Supplementary Note: Sequential changes to a 92-residue minibinder against a clostridial short-chain dehydrogenase

The target is a short-chain dehydrogenase from Clostridia, possibly a single domain of the full protein.

Target sequence: MSKFEFGIIENFENDKWYSKYEPEKYNCVSVNDDTIDKIMEGYHDELAKIKTYFQTKSQEGRGIDYAGVTLIPPESLEGFLAVIKKANERLKDKELEDLVKKINEAKACGKHIICYGL

Starting binder sequence: MKEEIIKILEEMLPYLPEKGRERVKELIQILKEAKFKSDEELLDTITEIMKAVLAILRDDEEMSEENFKKAFELLKEYRKAVKEFREIVKSQ

A model of the two together, with the target as the first chain:
């Protein structure tokens, strides 16, 4: 069963390419692909407003990519949190509860979330 | 596998606004014309195309909600096909 993984980058490096698959390094929590698909379909307008980066700060994007690495900067965490909480009001998914905790941890410390897809 | 991906992309075209449709047509042509040296190279290419299509769907163009849902269902089929192919490539 494929999943997305979300972790915290403790010491973000501005010029680094975060391309290596190493979710254990960032103490990731997992969310099932089917759950992520529902969020991406149902909340696509909200996700499109969330500034992210793909692998490195020079590759600007919006929302979560289906493959590779998405970096969610501290300034975007409040918006991302709001989407996840709103989605979970309907989905009531335990994995999303764990993701909310991870987002709150990152937000409280002003840190990036790293997201692994596919 | 390449033919399955092309079919999905072609089925998506009617739901896309003009700019997105033209971009997807370009991606289809790239896939049709490319000569892949390995299954790994094909996998990398169809994965990058999948990411490009998602970006097209998220563009602030005026897509109706109905058309978005239909295009997104096809993108989910695309992703499922990519995941299955990835497992085949890994087992080689």
């Amino acid at each position: 069963m494929s999943k997305f993984e979300f972790g915290i980058i403790e010491n973000f490096e501005n010029d680094k390419w975060y391309s290596k698959y190493e979710p254990e390094k960032y103490n990731c929590v997992s969310v099932n692909d089917d759950t992520i698909d529902k969020i991406m379909e149902g909340y696509h307008d909200e996700l499109a407003k969330i500034k992210t980066y793909f692998q490195t700060k020079s590759q600007e994007g919006r929302g979560i990519d289906y493959a590779g690495v998405t970096l969610i900067p501290p300034e975007s965490l409040e918006g991302f949190l709001a989407v996840i909480k709103k989605a979970n009001e309907r989905l009531k998914d335990k994995e999303l509860e764990d993701l909310v905790k991870k987002i709150n941890e990152a937000k409280a410390c002003g840190k990036h979330i790293i997201c692994y897809g596919l | 596998m390449k033919e399955e991906i092309i079919k999905i992309l072609e089925e998506m075209l009617p739901y896309l606004p003009e700019k997105g449709r033209e971009r997807v047509k370009e991606l289809i042509q790239i896939l049709k014309e490319a000569k892949f040296k390995s299954d790994e190279e094909l996998l990398d290419t169809i994965t990058e195309i999948m990411k490009a299509v998602l970006a097209i769907l998220r563009d602030d163009e005026e897509m109706s909600e109905e058309n978005f849902k239909k295009a997104f269902e096809l993108l989910k089929e695309y992703r499922k096909a990519v995941k299955e192919f990835r497992e085949i490539v890994k087992s080689q």

All structures and binding effects reported here are computed, not measured; they are plausible, but remain predictions.

1. The first mutant carries M50→F + L75→R. M50 in helix 3 and L75 in helix 4 of the binder both pack against the target's Y66 in the starting design. The pair is predicted to be strongly damaging, so the starting design is kept. The model gives no reliable placement for F50 or R75, so their contacts cannot be read. One likely factor is that R75 puts a charge where a greasy side chain met an aromatic ring, but the two changes are not separated.

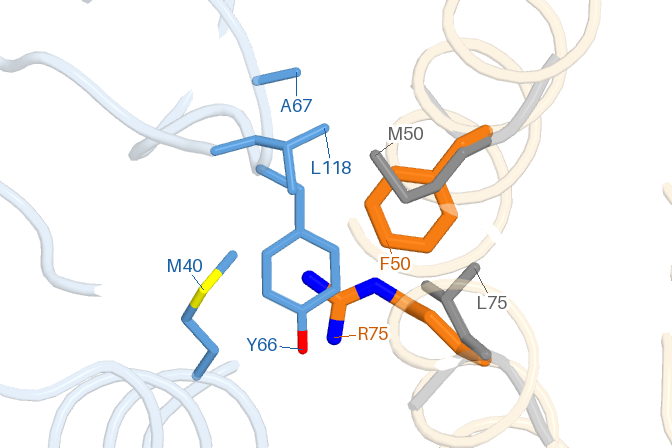
Close-up of M50→F + L75→R laid onto the earlier design's pose, with the old side chains in gray, the new ones in orange and the target's M40, Y66, A67 and L118 in blue. Here and below, any dashes link polar atoms that lie close in one sampled model; only those that persist from model to model count as bonds in the text.

2. This mutant combines M63→I + E73→R. M63 lies in a binder loop without a steady target contact; E73, in helix 4, sits near the target's E41, a like charge. The mutant scores above the starting design and becomes the best design so far, so I63 and R73 are carried forward. R73 now forms a salt bridge with E41, while I63 still has no steady contact. Replacing repulsion with attraction probably explains the gain, although M63→I was not tested separately.

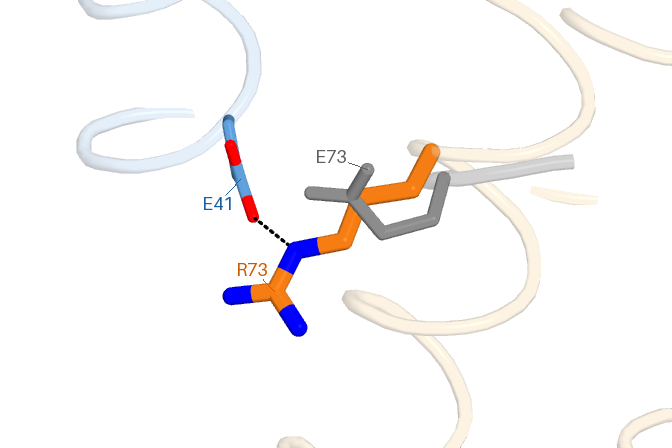
Close-up of E73→R beside the target's E41.

3. Here the changes are R58→F + K69→F. R58 in helix 3 packs on the target's A48 and R62 and hydrogen-bonds to the backbone of R62, despite the like charge there; K69 in helix 4 packs on E41. The calculation strongly disfavors the mutant, and R58 and K69 stay. Neither phenylalanine is placed with confidence. Phenylalanine's side chain cannot hydrogen-bond to the R62 backbone, which may contribute.

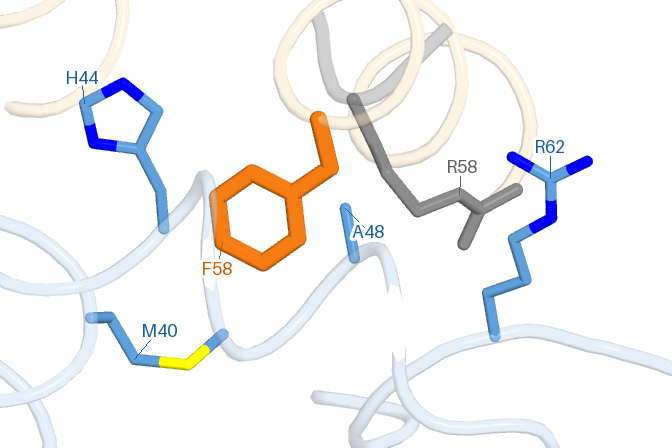
Close-up of R58→F near the target's M40, H44, A48 and R62.

4. K51→M + E61→D are tested together. K51 in helix 3 packs on the target's D65 and A67, while E61 is in a loop away from any steady contact. Predicted binding is weaker than for the best design so far, which is retained. M51 packs on F54 and A67 but no longer on D65, D61 remains without a steady contact, and the binder's R79 loses its packing on L118. Methionine's lack of charge near acidic D65 is a plausible cause.

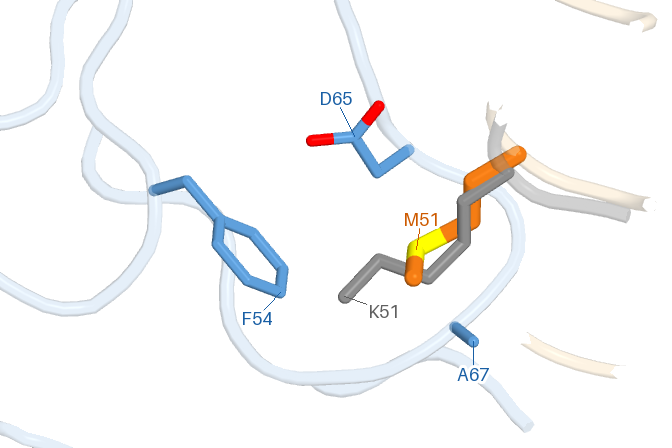
Close-up of K51→M near the target's F54, D65 and A67.

5. The next mutant has L54→S + E61→D. L54 in helix 3 packs on the target's M40, D65 and Y66; E61 again has no steady contact. The mutant scores below the best design so far, and neither change is kept. S54 has only a marginal contact with Y66. Elsewhere, M50 trades Y66 for A67 and L118, R58 trades A48 for F54, and K51 loses D65. Serine is probably too small and polar to replace leucine's packing in this pose.

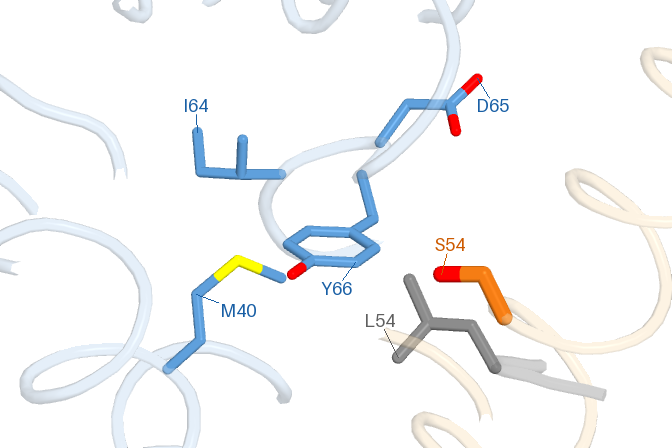
Close-up of L54→S near the target's M40, I64, D65 and Y66.

6. Both changes in this mutant, F72→N + R73→F, fall in helix 4. F72 packs on the target's M40, E41 and Y66, and R73 holds the salt bridge with E41. The combination is predicted to be severely damaging and is discarded. No dependable pose is available for either new residue. The mutant gives up both a large aromatic side chain and a positive charge facing E41, and the result cannot be assigned to one of them.

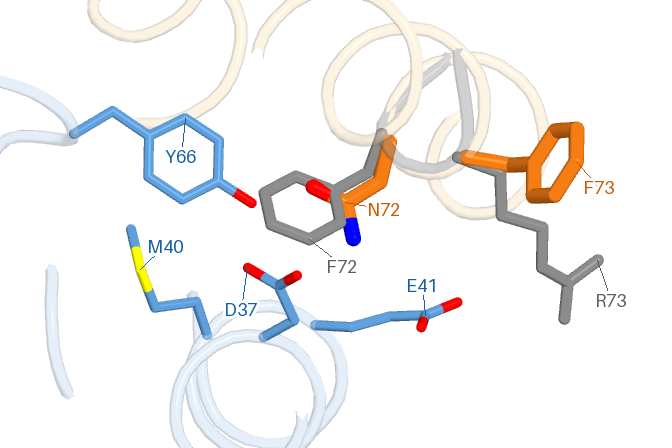
Close-up of F72→N + R73→F laid onto the earlier design's pose, with the target's D37, M40, E41 and Y66.

7. K51→M is now paired with K70→N. K51 packs on the target's D65 and A67, whereas K70 in helix 4 makes no steady contact. The calculation disfavors this mutant too, and the best design so far is unchanged. M51 keeps only a slight touch on A67, and N70 remains without a steady contact. As in mutant 4, losing the positive charge near D65 may matter.

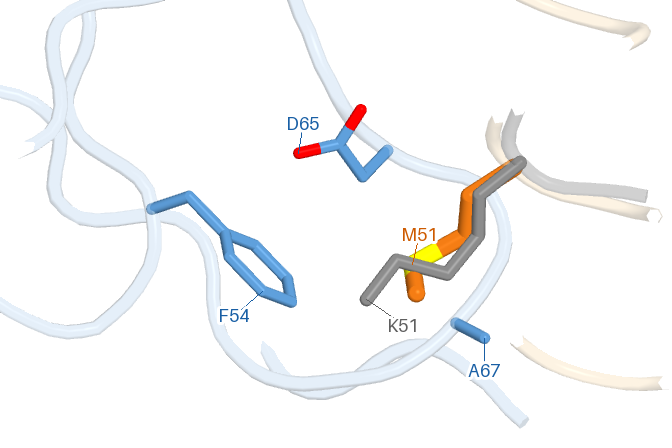
Close-up of K51→M near the target's F54, D65 and A67.

8. R58→M + F72→H alter helices 3 and 4. R58 packs on the target's A48 and R62 and hydrogen-bonds to the R62 backbone; F72 packs on M40, E41 and Y66. Predicted binding is much weaker, and both original residues remain. The new side chains have no trustworthy placement. Methionine cannot supply arginine's side-chain hydrogen bond, but histidine's effect is mixed into the same result.

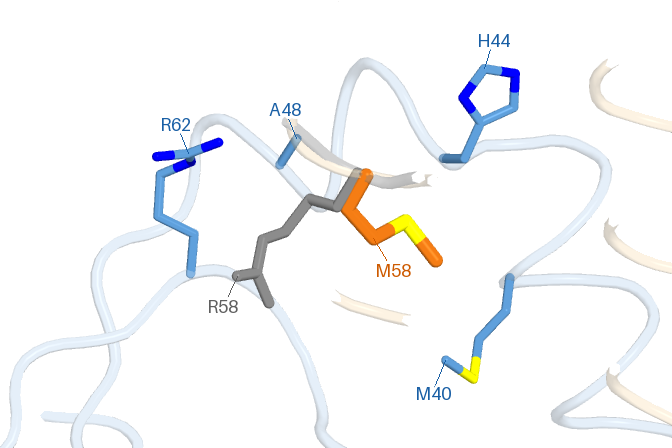
Close-up of R58→M laid onto the earlier design's pose, with the target's M40, H44, A48 and R62.

9. This mutant carries L54→Y + R73→V. L54 packs on the target's M40, D65 and Y66, and R73 is salt-bridged to E41. It scores below the best design so far, and both changes are dropped. Y54 still packs on M40 and Y66 but not on D65, and V73 has no steady contact. R58 gains F54 and loses A48, R79 gains a hydrogen bond to the G117 backbone, M50 loses Y66 and K51 loses D65. Uncharged valine cannot replace the salt bridge, a likely part of the cost.

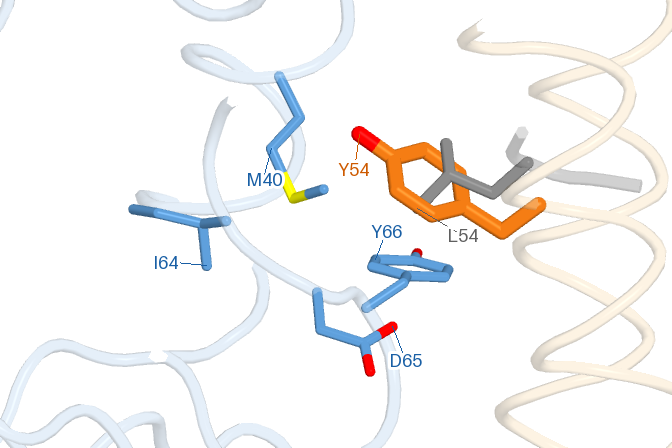
Close-up of L54→Y near the target's M40, I64, D65 and Y66.

10. R58→F + R79→L remove two arginines. R58 has the A48 and R62 contacts described above. R79 in helix 4 packs on the target's F4, Y66 and L118, forms a salt bridge with D33 and hydrogen-bonds to the Y66 backbone. The mutant is predicted to be strongly damaging and is set aside. Neither replacement is confidently posed. Leucine has no charge to pair with D33, though the separate contributions remain unknown.

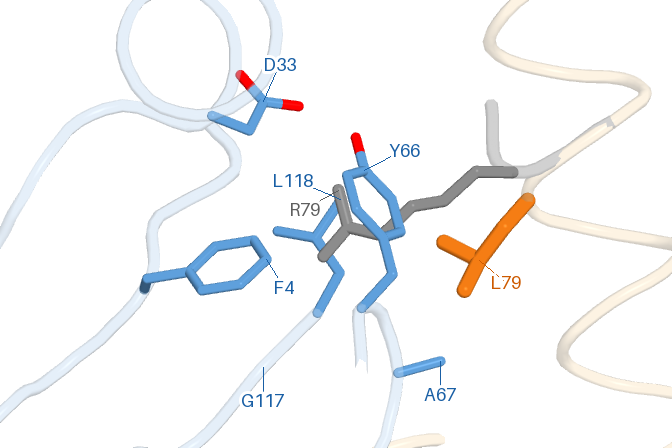
Close-up of R79→L near the target's F4, D33, Y66, A67, G117 and L118.

11. R58→K + K69→R preserve positive charge at both positions. R58 packs on the target's A48 and R62 and hydrogen-bonds to the R62 backbone; K69 packs on E41. Predicted binding is weaker, and the best design so far stands. K58 retains the hydrogen bond but not the packing, and R69 makes only a faint contact with E41. Lysine's smaller head group may explain the lost packing at position 58.

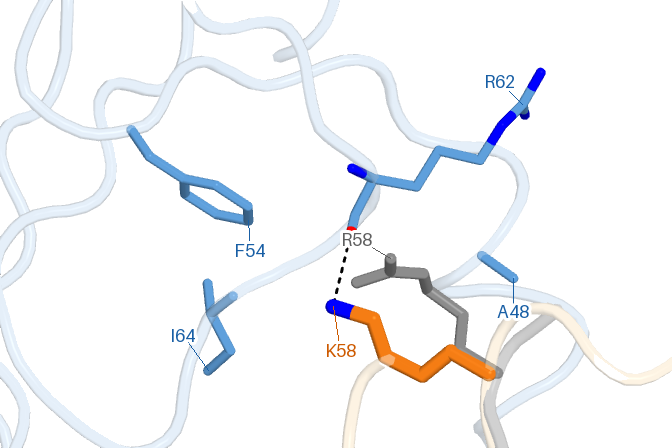
Close-up of R58→K near the target's A48, F54, R62 and I64.

12. Two aspartates are introduced by R58→D + F68→D. R58 contacts the target's A48 and R62 as before, and F68 in helix 4 packs on H44. The mutant scores far below the best design so far and is not adopted. Both aspartates lack a confident pose. Charge alone does not account for this, since an acidic residue near R62 might have been expected to help; losing the bulk of F68 is one possible factor.

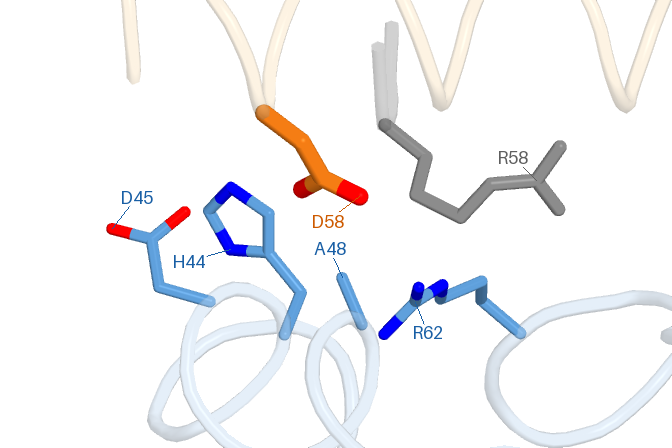
Close-up of R58→D near the target's H44, D45, A48 and R62.

13. K51→M + L54→S are combined in helix 3. K51 packs on the target's D65 and A67, and L54 on M40, D65 and Y66. Predicted binding is much stronger, making this the best design so far, with M51 and S54 carried forward. The binder's pose shifts: M51 packs on Q55, G68 and L118, while S54 hydrogen-bonds to D65 and packs on A67. T47 gains L118, and M50 exchanges Y66 for A67 and L118. R58 loses its A48 packing and R62 backbone hydrogen bond. Small, polar S54 probably suits D65 in this new pose. Each change scored poorly with other partners, so the benefit belongs to the pair.

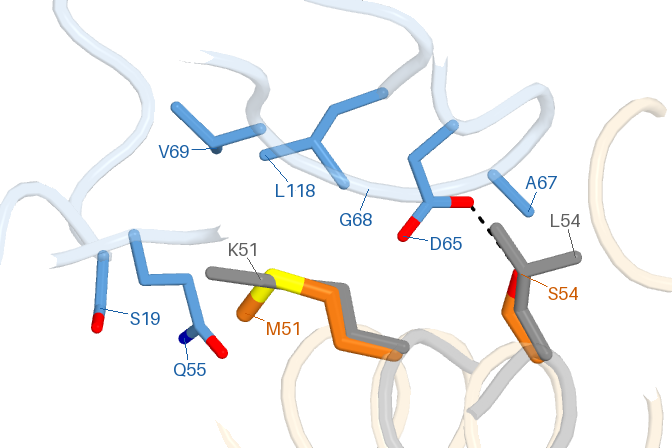
Close-up of K51→M + L54→S, with the old binder laid onto the new pose and the target's S19, Q55, D65, A67, G68, V69 and L118.

14. L75→P + R79→T are made in helix 4. In the shifted pose, L75 packs on the target's A67. R79 forms a salt bridge with D33, hydrogen-bonds to S2 and to the backbones of K3, Y66 and G117, and packs on F4, Y66 and A67. The calculation strongly disfavors the mutant, so L75 and R79 remain. No reliable contacts can be given for P75 or T79. Proline fits poorly within a helix and threonine lacks arginine's charge, so either could contribute.

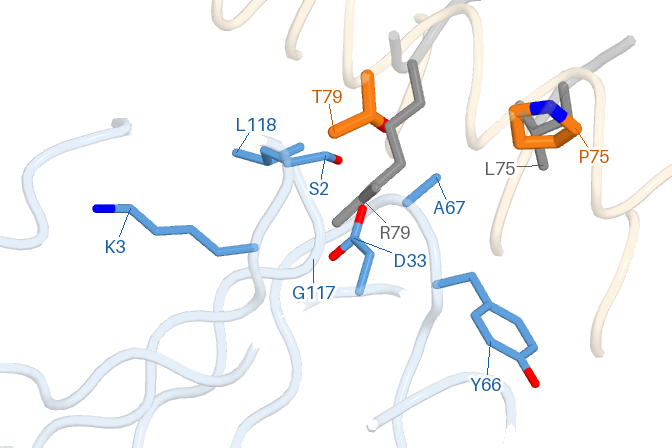
Close-up of R79→T + L75→P near the target's S2, K3, D33, Y66, A67, G117 and L118.

15. S54→V + R79→A are tried next. S54 hydrogen-bonds to the target's D65 and packs on A67; R79 has the D33 salt bridge and the wider network just described. The pair is predicted to be highly damaging, and the best design so far is retained. The positions of V54 and A79 are uncertain. Both replacements remove polar side-chain interactions, but their effects are not isolated.

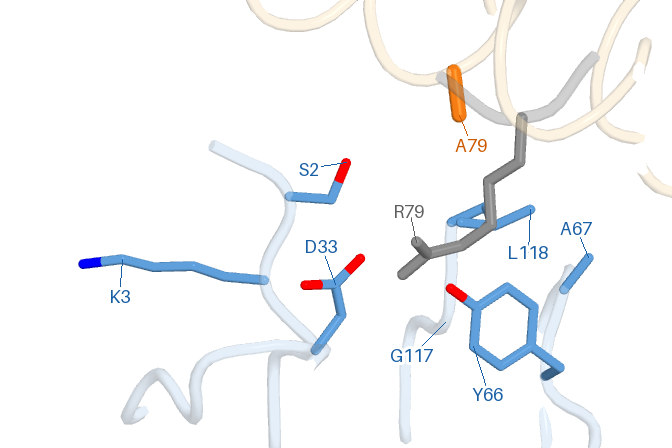
Close-up of R79→A near the target's S2, K3, D33, Y66, A67, G117 and L118.

16. This mutant contains T47→R + L75→M. T47 in helix 3 packs on the target's L118, and L75 packs on A67. It scores far below the best design so far, and neither change is accepted. R47 hydrogen-bonds to the backbones of S19 and L118, and M75 packs on Y66. In exchange, M51 loses L118, R79 loses A67, and K83 loses its hydrogen bond to the L118 backbone. Arginine's larger size may disturb the neighbors around L118, though these contacts do not fully explain so large a drop.

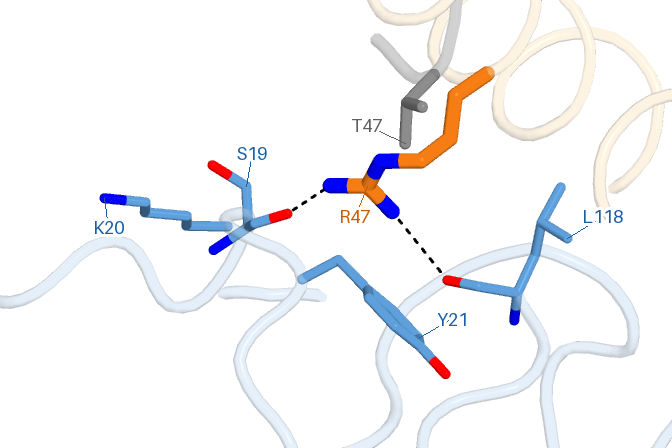
Close-up of T47→R near the target's S19, K20, Y21 and L118.

17. K83→S + R86→L change the far end of helix 4. K83 packs on the target's S2 and L118 and hydrogen-bonds to the backbones of K3 and L118; R86 packs on Y21. Predicted binding is much weaker, and K83 and R86 are kept. Neither S83 nor L86 has a dependable pose. Serine is much shorter than lysine and may not reach the same partners, but the role of R86→L is unresolved.

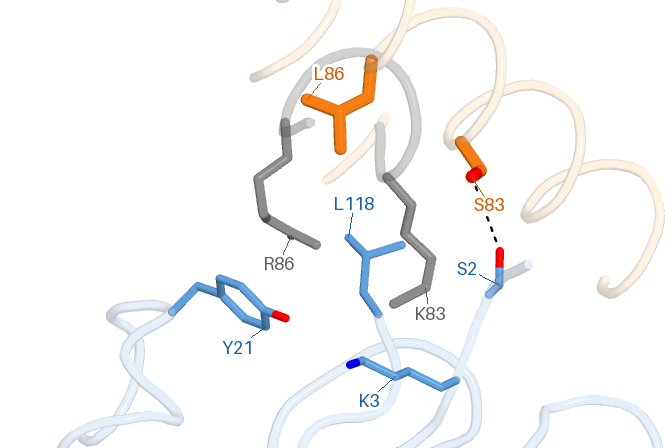
Close-up of K83→S + R86→L near the target's S2, K3, Y21 and L118.

The best design overall is mutant 13, which differs from the start by K51→M, L54→S, M63→I and E73→R. It is predicted to bind far more strongly than the starting design.

Final binder sequence: MKEEIIKILEEMLPYLPEKGRERVKELIQILKEAKFKSDEELLDTITEIMMAVSAILRDDEEISEENFKKAFRLLKEYRKAVKEFREIVKSQ

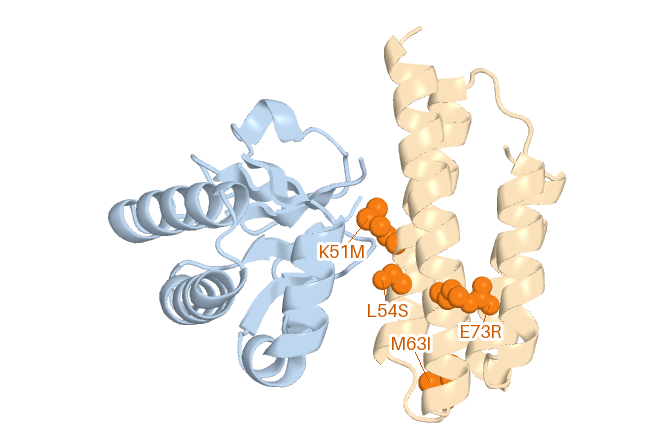
The whole final complex, with the target in pale blue, the binder in pale orange and the side chains that differ from the start as orange spheres.

What the predictions favor for this target is a two-helix surface with distinct demands along it. In helix 4, position 79 appears to need a long, positively charged side chain to meet D33 and the surrounding backbone: leucine, threonine and alanine all scored far lower, though always alongside another change. K83 and R86 are also best kept, although they were changed only together. Position 73 favors positive charge opposite E41, and positions 72 and 75 favor their original phenylalanine and leucine near Y66 and A67.

In helix 3, methionine at 51 and serine at 54 work as a pair, with greasy packing near L118 beside a small polar group at D65. Neither should be assumed to help alone. Arginine is favored at 58, where it packs on F54 and forms a salt bridge with D65 in the final model; lysine cost less than phenylalanine, methionine or aspartate, but the partners differed. T47 and M50 are best left unchanged, on the evidence of one combined mutant each.

The predictions advise against placing like charges near E41, stripping the charge from position 79, or putting proline into helix 4. They also show that a change that is unfavorable in one pose can be favorable in another, so paired changes deserve testing as pairs.